# Nanobody mutants against arsenate reductase

Target, arsenate reductase: MLELYQHPTCSTCKAARKWLDEHEVEYHAINMIDAPPTKETLIHLIEQSKLPVIRFFNTSGNRYRELGLKTVVPNLDIEEAAALLATDGMLIKRPLLTDGKRTTLGFKEPDYEAAWGKETKN

Starting nanobody: EVQLVESGGGLVQPGRSLTLSCAASGFTISDNLMGWYRQAPGKQRELVAAIYEGVGFYADSVKGRFTISRDNAKNSIYLQMNSLRPEDTALYYCALYVKRSSSGLVEEYMYWGQGTQVTVSS

A model of the two together, with the target as the first chain:
């Protein structure tokens, strides 16, 4: 079951949904402002991704800048990062698409093709 | 009405310590993200330290010297500042982040204190 954490009016999220629909990939869209991933979910996703925690932050976003997080985020471990991300879905890089084993952040067509394309089975 | 009142600033010699306090009224702090920001003359305001659920996050420039803490019984946060340097001279503000959500809308508020001056000079 694919879960897509996104915001309906976000242009990048719209592009991701369009790609998924055109490729007949089933997913459950979640409004990440209303229902952000929990701290525990974020810990799991960050650990499985093997990515630096900063990749999960929407560093170009207004909320990130307003809170001044650039001085703090580089110093966070996974639990700290997940706790901070869970406070506000606006801090999370979107769209976030996961099946619980694999996670993509943002939308780039080559990344989606590699991760979620028909050649990528289970 | 939410109010944040900082205290504990002053003029100190380099290498000395100060403790800043921020008392909140009109809002019971608990698991809210709170922080200390500072603004030196001619510079942009920057995040110094933040606290969420008892976990402190620090800017590189103060890590190891400053400690943020929270006392829920006194509805307050503190900043213990050790080994003060002239570049720590600034107006220090307490901030409280409040998130409210309803029906797909999230309203975020940053409440600020008036600031307390810290001057580190021989």
């Amino acid at each position: 079951m694919l879960e897509l954490y996104q915001h309906p009016t976000c242009s990048t999220c719209k592009a991701a949904r369009k790609w998924l629909d055109e490729h007949e990939v089933e997913y459950h869209a979640i409004n990440m402002i209303d229902a952000p991933p929990t701290k525990e979910t974020l810990i799991h996703l960050i650990e499985q991704s093997k990515l630096p925690v900063i990749r999960f932050f929407n560093t170009s976003g207004n909320r990130y800048r307003e809170l001044g997080l650039k001085t703090v985020v580089p110093n966070l471990d996974i639990e700290e990062a997940a706790a901070l991300l869970a406070t506000d879905g606006m801090l999370i890089k979107r769209p976030l698409l996961t099946d619980g084993k694999r996670t993509t952040l943002g939308f780039k067509e080559p990344d989606y093709e590699a991760a979620w394309g028909k050649e990528t089975k289970n | 009405e939410v109010q944040l009142v900082e205290s504990g600033g002053g003029l100190v010699q380099p290498g000395r310590s100060l403790t800043l306090s921020c008392a909140a009224s009109g809002f019971t702090i608990s698991d809210n993200l709170m922080g200390w920001y500072r603004q030196a003359p001619g510079k942009q305001r920057e995040l110094v330290a933040a606290i969420y659920e008892g976990v402190g996050f620090y800017a590189d420039s103060v890590k190891g010297r400053f400690t943020i803490s929270r006392d829920n019984a006194k509805n307050s946060i503190y900043l213990q500042m050790n080994s003060l340097r002239p570049e720590d001279t600034a107006l220090y503000y307490c901030a409280l982040y409040v998130k409210r959500s309803s029906s797909g809308l999230v309203e975020e508020y940053m409440y600020w204190g008036q600031g307390t001056q810290v001057t580190v000079s021989s």

The target site combines nonpolar helix residues (Leu67, Ala83, Leu84), loop residues (Ile33, Val72, Leu76) and charged groups (Lys39, Arg63, Glu80, Asp88). Edited residues always belong to the binder, and numbering is sequential along each chain, with no antibody scheme. All structures and outcomes here are computed rather than measured.

## Serine in place of Tyr52

Tyr52 rests on target Ala83 and Thr87. What does serine do here?

Prediction: The ranking holds level, and tyrosine stays. Serine only grazes those residues, but binder Val55 and Phe57 gain contacts on the same helix, perhaps compensating.

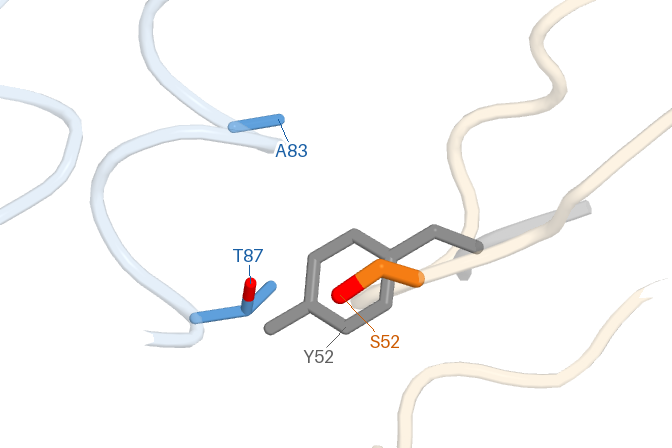
Serine (orange) in place of Tyr52 (gray), with target Ala83 and Thr87 (blue). Throughout, dashed lines are the polar contacts of just the one model drawn; the text follows the consensus of the predictions, so the two can differ.

## Threonine in place of Leu33, asparagine in place of Phe57

Leu33 contacts target Leu67 and Leu84; Phe57 meets target Leu76 and Glu80. How do these polar replacements fare?

Prediction: The mutant ranks far lower, with no reliable placement on the target. Lost nonpolar packing at either position could be responsible.

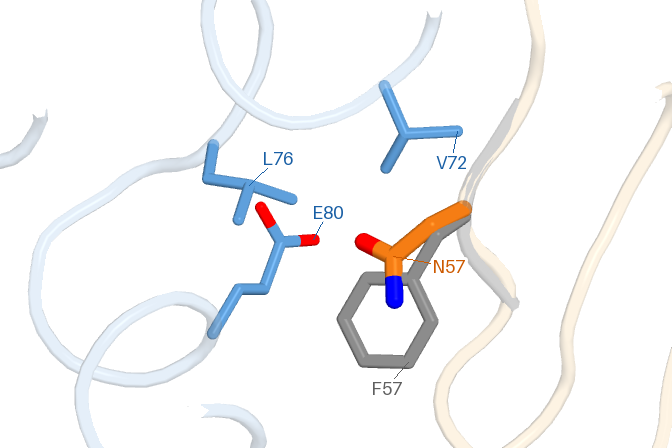
Asparagine in place of Phe57, overlaid on the earlier pose beside target Val72, Leu76 and Glu80.

## Valine in place of Leu33

What if only Leu33, against target Leu67 and Leu84, changes to valine?

Prediction: The modelled interaction gets much weaker, and the binding position becomes uncertain. Valine is also nonpolar, so leucine's reach or shape probably matters.

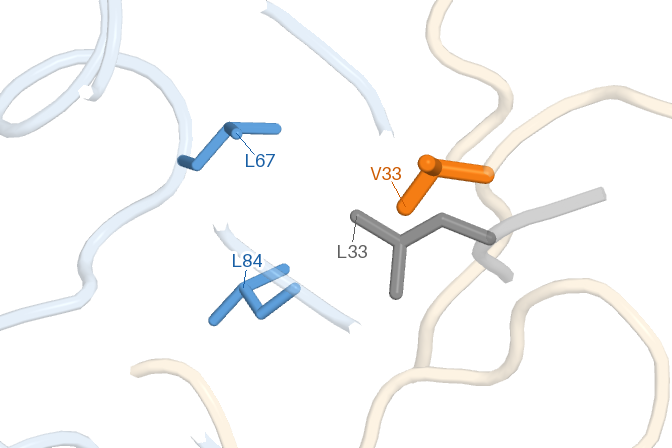
Valine in place of Leu33, with target Leu67 and Leu84.

## Proline in place of Lys99, glycine in place of Ser103

Lys99 touches target Asp88, while Ser103 has no regular partner. What follows from these loop edits?

Prediction: The pair is predicted to destabilize the complex greatly. No dependable pose emerges; either edit may alter the backbone of CDR3, the third binding loop.

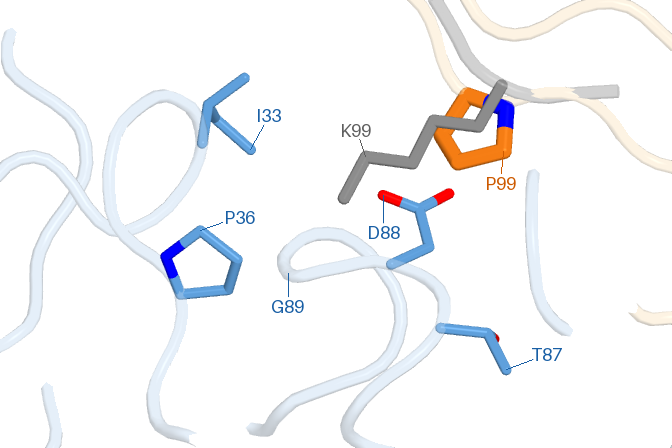
Proline in place of Lys99, with target Ile33, Thr87 and Asp88.

## Aspartate in place of Leu33, leucine in place of Tyr97

Leu33 meets target Leu67 and Leu84; Tyr97 contacts target Arg63 and hydrogen-bonds to Asp88. What does replacing both do?

Prediction: This mutant ranks far lower and cannot be placed with confidence. Charge among leucines and a missing hydroxyl are both plausible costs.

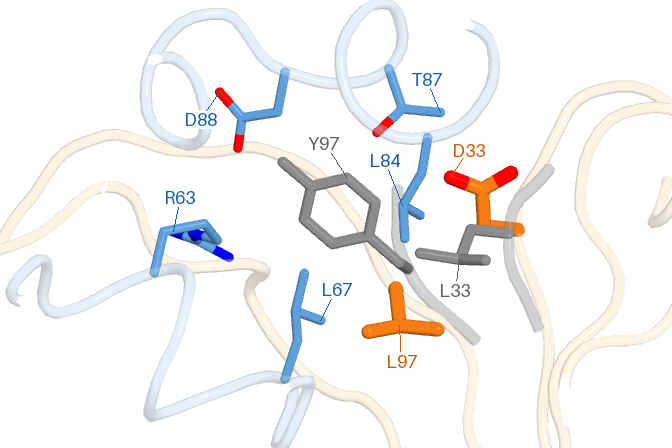
Aspartate in place of Leu33 and leucine in place of Tyr97, overlaid on the earlier pose beside target Leu67, Leu84 and Asp88.

## Isoleucine in place of Phe57, serine in place of Val106

Phe57 lies against target Leu76 and Glu80, and Val106 against target Ile33. How do these smaller residues compare?

Prediction: The modelled interaction gets stronger, making this the best design so far. Ile57 meets target Glu80 and Leu84, possibly fitting the helix better, while Ser106 makes little contact. This mutant cannot separate their contributions.

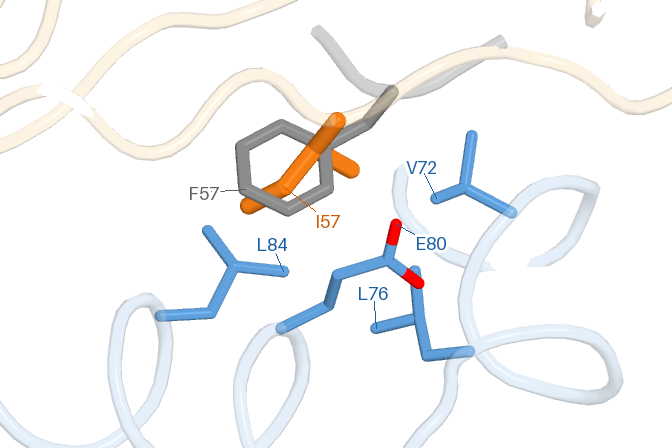
Isoleucine in place of Phe57, with target Leu76, Glu80 and Leu84.

## Lysine in place of Tyr97, phenylalanine in place of Met110

Tyr97 hydrogen-bonds to target Arg63 and Asp88; Met110 touches target Leu67. What happens with a positive charge and a ring, respectively?

Prediction: The mutant ranks much lower. Lys97 forms a salt bridge with target Asp88 but approaches the positive Arg63. Phe110, Leu33 and Tyr37 of the binder lose interactions with target Leu67, which probably adds to the cost.

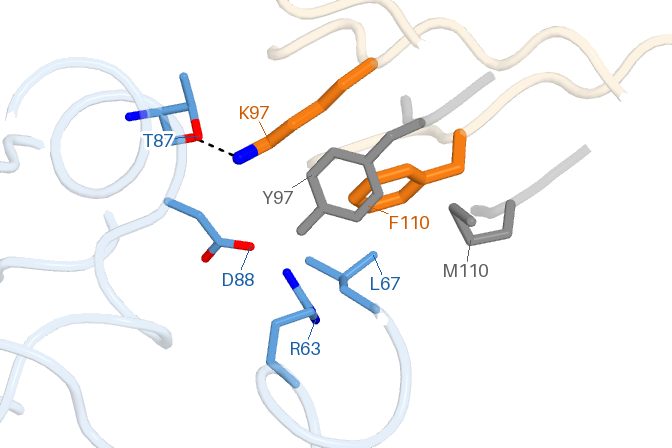
Lysine in place of Tyr97 and phenylalanine in place of Met110, with target Arg63, Leu67 and Asp88.

## Leucine in place of Ala59

Ala59 just brushes target Val72. Does leucine make a difference?

Prediction: It is predicted to stabilize the complex and is carried forward. Leucine only skims target Thr71 and Val72, so the contacts hardly explain the gain.

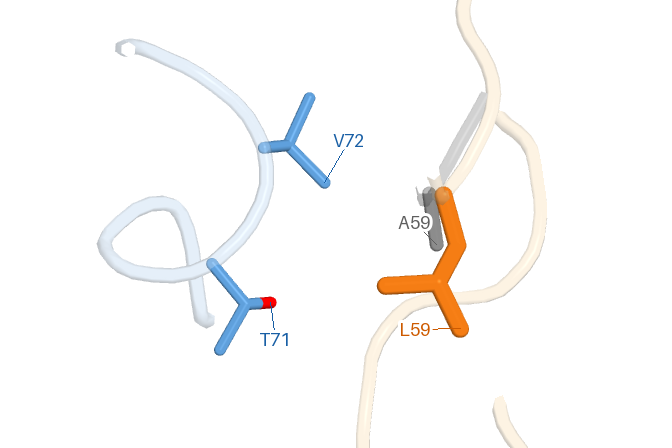
Leucine in place of Ala59, with target Thr71 and Val72.

## Phenylalanine in place of Ile57

Ile57 now sits against target Leu76, Glu80 and Leu84. What if phenylalanine returns?

Prediction: The modelled interaction gets weaker. The ring keeps those partners, but binder Leu33 and Val55 lose helix contacts, suggesting that its bulk disturbs nearby packing.

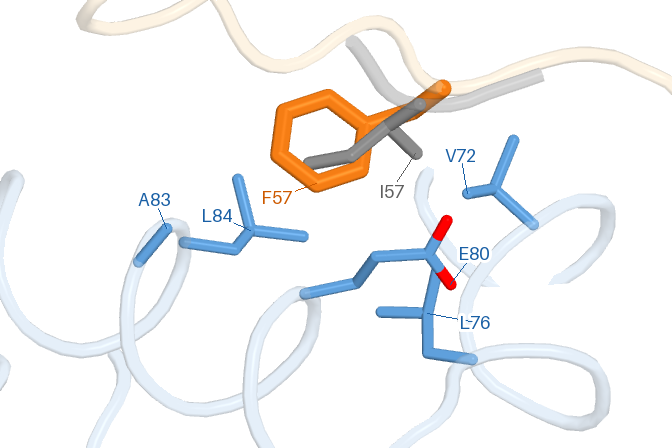
Phenylalanine in place of Ile57, with target Leu76, Glu80 and Leu84.

## Arginine in place of Tyr58

Tyr58 scarcely reaches target Val72. How does arginine fare?

Prediction: It ranks lower. Arginine makes the same faint contact, leaving the decline unexplained.

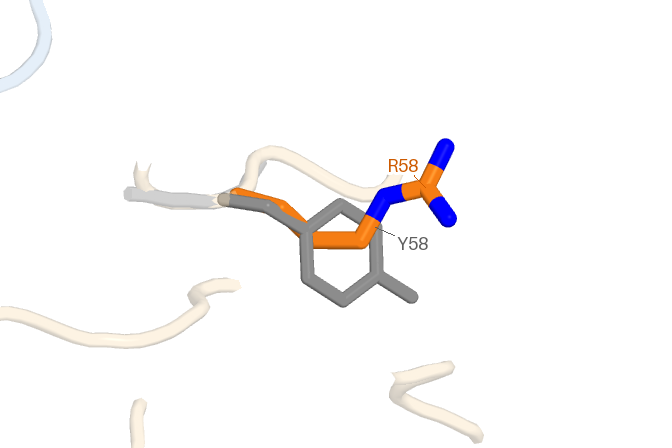
Arginine in place of Tyr58, with no target residue near enough to draw.

## Lysine in place of Tyr58, asparagine in place of Glu108

Tyr58 grazes target Val72; Glu108 forms a salt bridge with target Arg63, near the negative Asp88. What comes of editing both?

Prediction: Together they are predicted to destabilize the complex. Lys58 has no lasting contact, and Asn108 hydrogen-bonds to target Asp88, which loses its salt bridge to binder Lys99. Losing Tyr58 may contribute, as in the previous mutant.

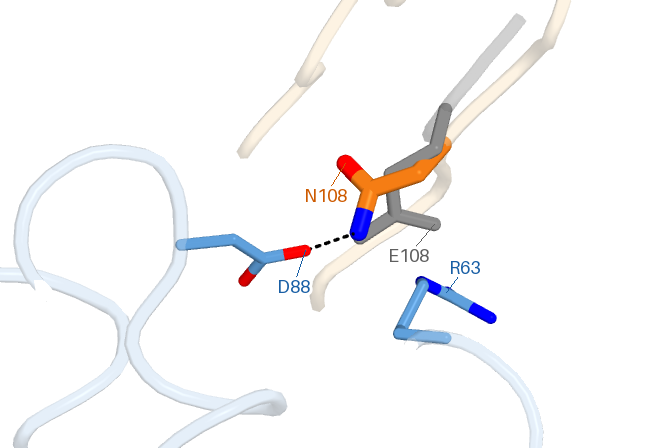
Asparagine in place of Glu108, with target Arg63 and Asp88.

## Valine in place of Lys99, serine in place of Glu108

Lys99 pairs with target Asp88 and hydrogen-bonds to the Ile33 backbone; Glu108 pairs with target Arg63. What if both charges go?

Prediction: The mutant ranks higher and becomes the best design so far. Val99 rests on target Asp88, Ser108 hydrogen-bonds to target Arg63, and binder Ser101 and Ser106 gain hydrogen bonds. Less repulsion near Asp88 may help, though neither edit is tested alone.

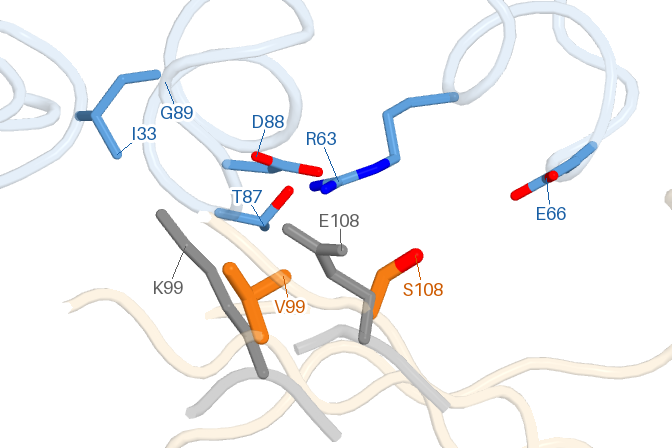
Valine in place of Lys99 and serine in place of Glu108, with target Ile33, Arg63 and Asp88.

## Tryptophan in place of Ile57

Ile57 contacts target Leu76, Glu80 and Leu84. What does tryptophan bring?

Prediction: A much weaker modelled interaction results. The ring lies on target Val72 and Leu76, and binder Leu33 loses target Leu84 and Thr87. Tryptophan seems too large here.

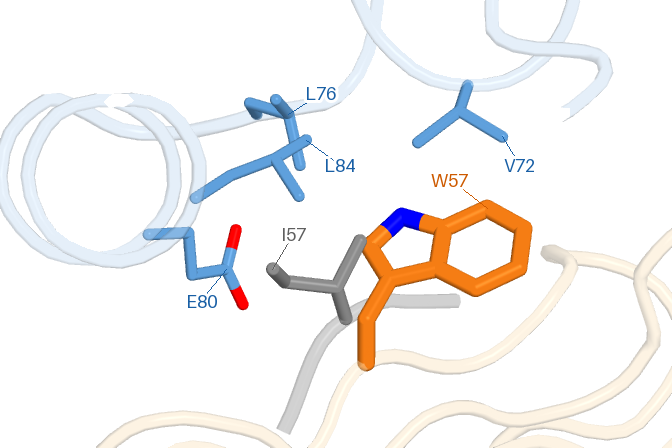
Tryptophan in place of Ile57, with target Val72, Leu76, Glu80 and Leu84.

## Phenylalanine in place of Ser106

Ser106 hydrogen-bonds to target Arg63 through backbone and side chain. How does an aromatic ring compare?

Prediction: It ranks far lower. Phe106 reaches target Ile33 and Met90, but that packing apparently cannot repay the lost hydrogen bonds.

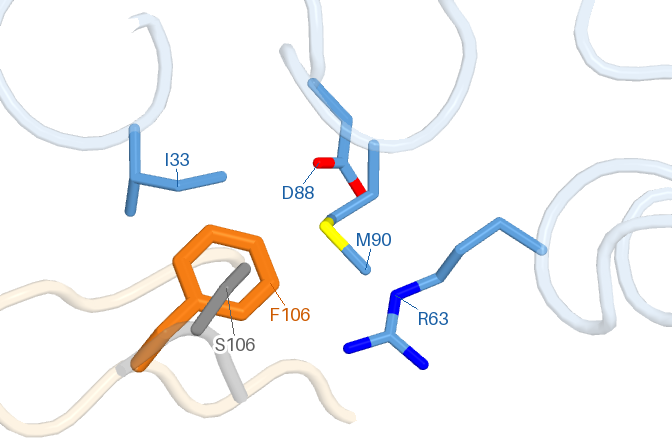
Phenylalanine in place of Ser106, with target Ile33, Arg63 and Met90.

## Histidine in place of Ser103

Ser103 lightly touches target Asp34. Does histidine matter here?

Prediction: The modelled interaction is essentially unchanged, and serine stays. Histidine makes equally slight contact, suggesting a peripheral position.

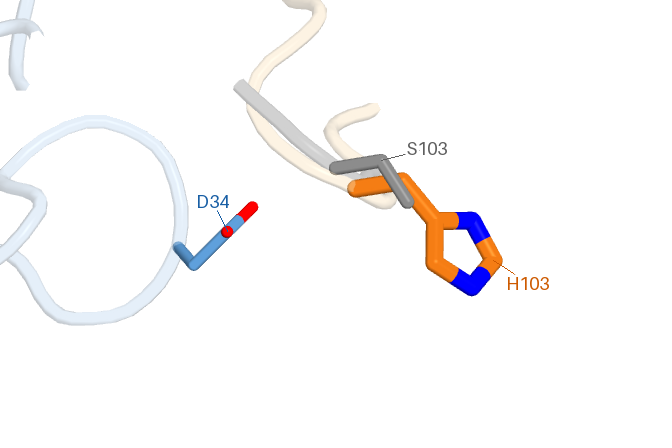
Histidine in place of Ser103, with target Asp34.

## Aspartate in place of Glu53, arginine in place of Gly104

Glu53 pairs with target Lys39 near Glu40; the Gly104 backbone hydrogen-bonds to target Asp34. What do these edits change?

Prediction: The mutant ranks about the same and is not kept. Asp53 preserves the salt bridge, while Arg104 just brushes target His7. New backbone hydrogen bonds to target Lys39 and Asn31 may offset the one lost.

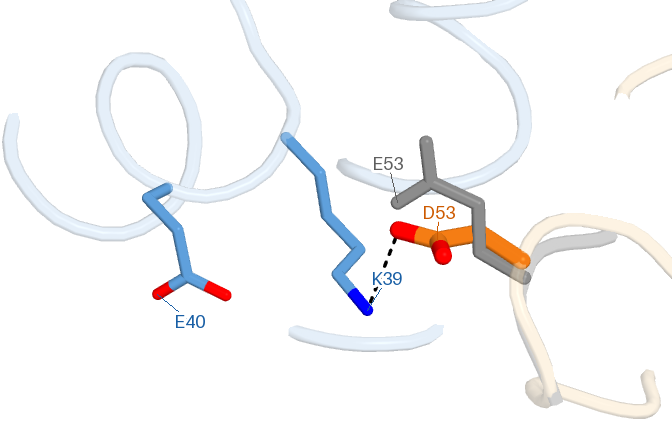
Aspartate in place of Glu53, with target Lys39 and Glu40.

## Valine in place of both Ile57 and Tyr97

Ile57 meets target Leu76, Glu80 and Leu84; Tyr97 touches target Leu67 and hydrogen-bonds to Asp88. How do two valines fare?

Prediction: They are predicted to destabilize the complex sharply. Val57 trades target Leu84 for Val72, and Val97 hardly reaches the target. Either side chain may be too short.

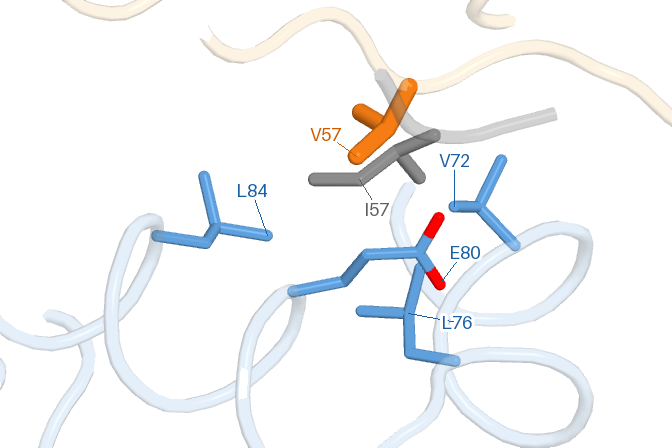
Valine in place of Ile57, with target Val72, Leu76, Glu80 and Leu84.

## Threonine in place of Val55, asparagine in place of Ser108

Val55 lies on target Glu79, Glu80 and Ala83; Ser108 hydrogen-bonds to target Arg63. What effect do these polar residues have?

Prediction: The ranking barely moves, and neither edit is kept. Thr55 hydrogen-bonds to target Lys39 and Glu79, and Asn108 to target Glu66. Binder Glu53 loses its salt bridge, perhaps cancelling any gain.

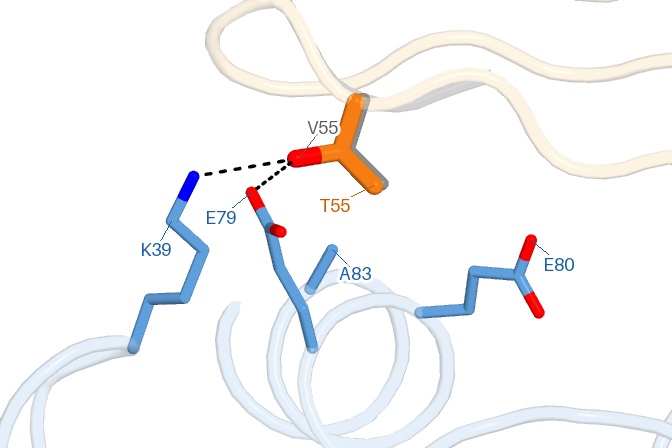
Threonine in place of Val55, with target Lys39, Glu79, Glu80 and Ala83.

## What does this target want from a binder?

The best design overall: EVQLVESGGGLVQPGRSLTLSCAASGFTISDNLMGWYRQAPGKQRELVAAIYEGVGIYLDSVKGRFTISRDNAKNSIYLQMNSLRPEDTALYYCALYVVRSSSGLSESYMYWGQGTQVTVSS

It carries Ile57, Leu59, Val99, Ser106 and Ser108, ranks far higher than the start, and has a confidently predicted interface.

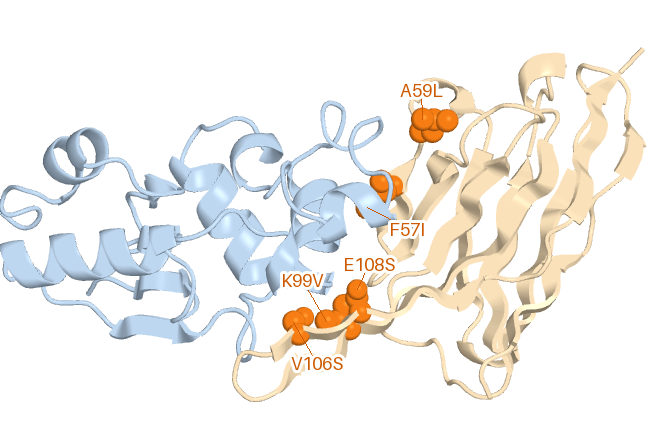
The final complex, target pale blue and binder pale orange, with side chains that differ from the start as orange spheres.

The predictions favor closely fitted nonpolar packing around target Leu67 and Leu84, supplied by binder Leu33, Tyr37, Ile57, Tyr97 and Met110. Size appears to matter: leucine outranks valine at binder position 33, and isoleucine outranks both rings tried at 57. Binder Tyr58 and Leu59 are also favored, for reasons the contacts leave open.

Around target Arg63 and Asp88, the predictions favor uncharged binder residues: Tyr97, Ser106 and Ser108 for hydrogen bonds, with Val99 alongside. Binder positions 52, 53, 55, 103 and 104 tolerate some change.

The predictions argue against shortening Leu33, replacing Tyr58 with a positive residue, or putting rings at 57 or 106. Replacing Tyr97 and putting proline at 99 also look unfavorable, though that evidence comes only from paired edits.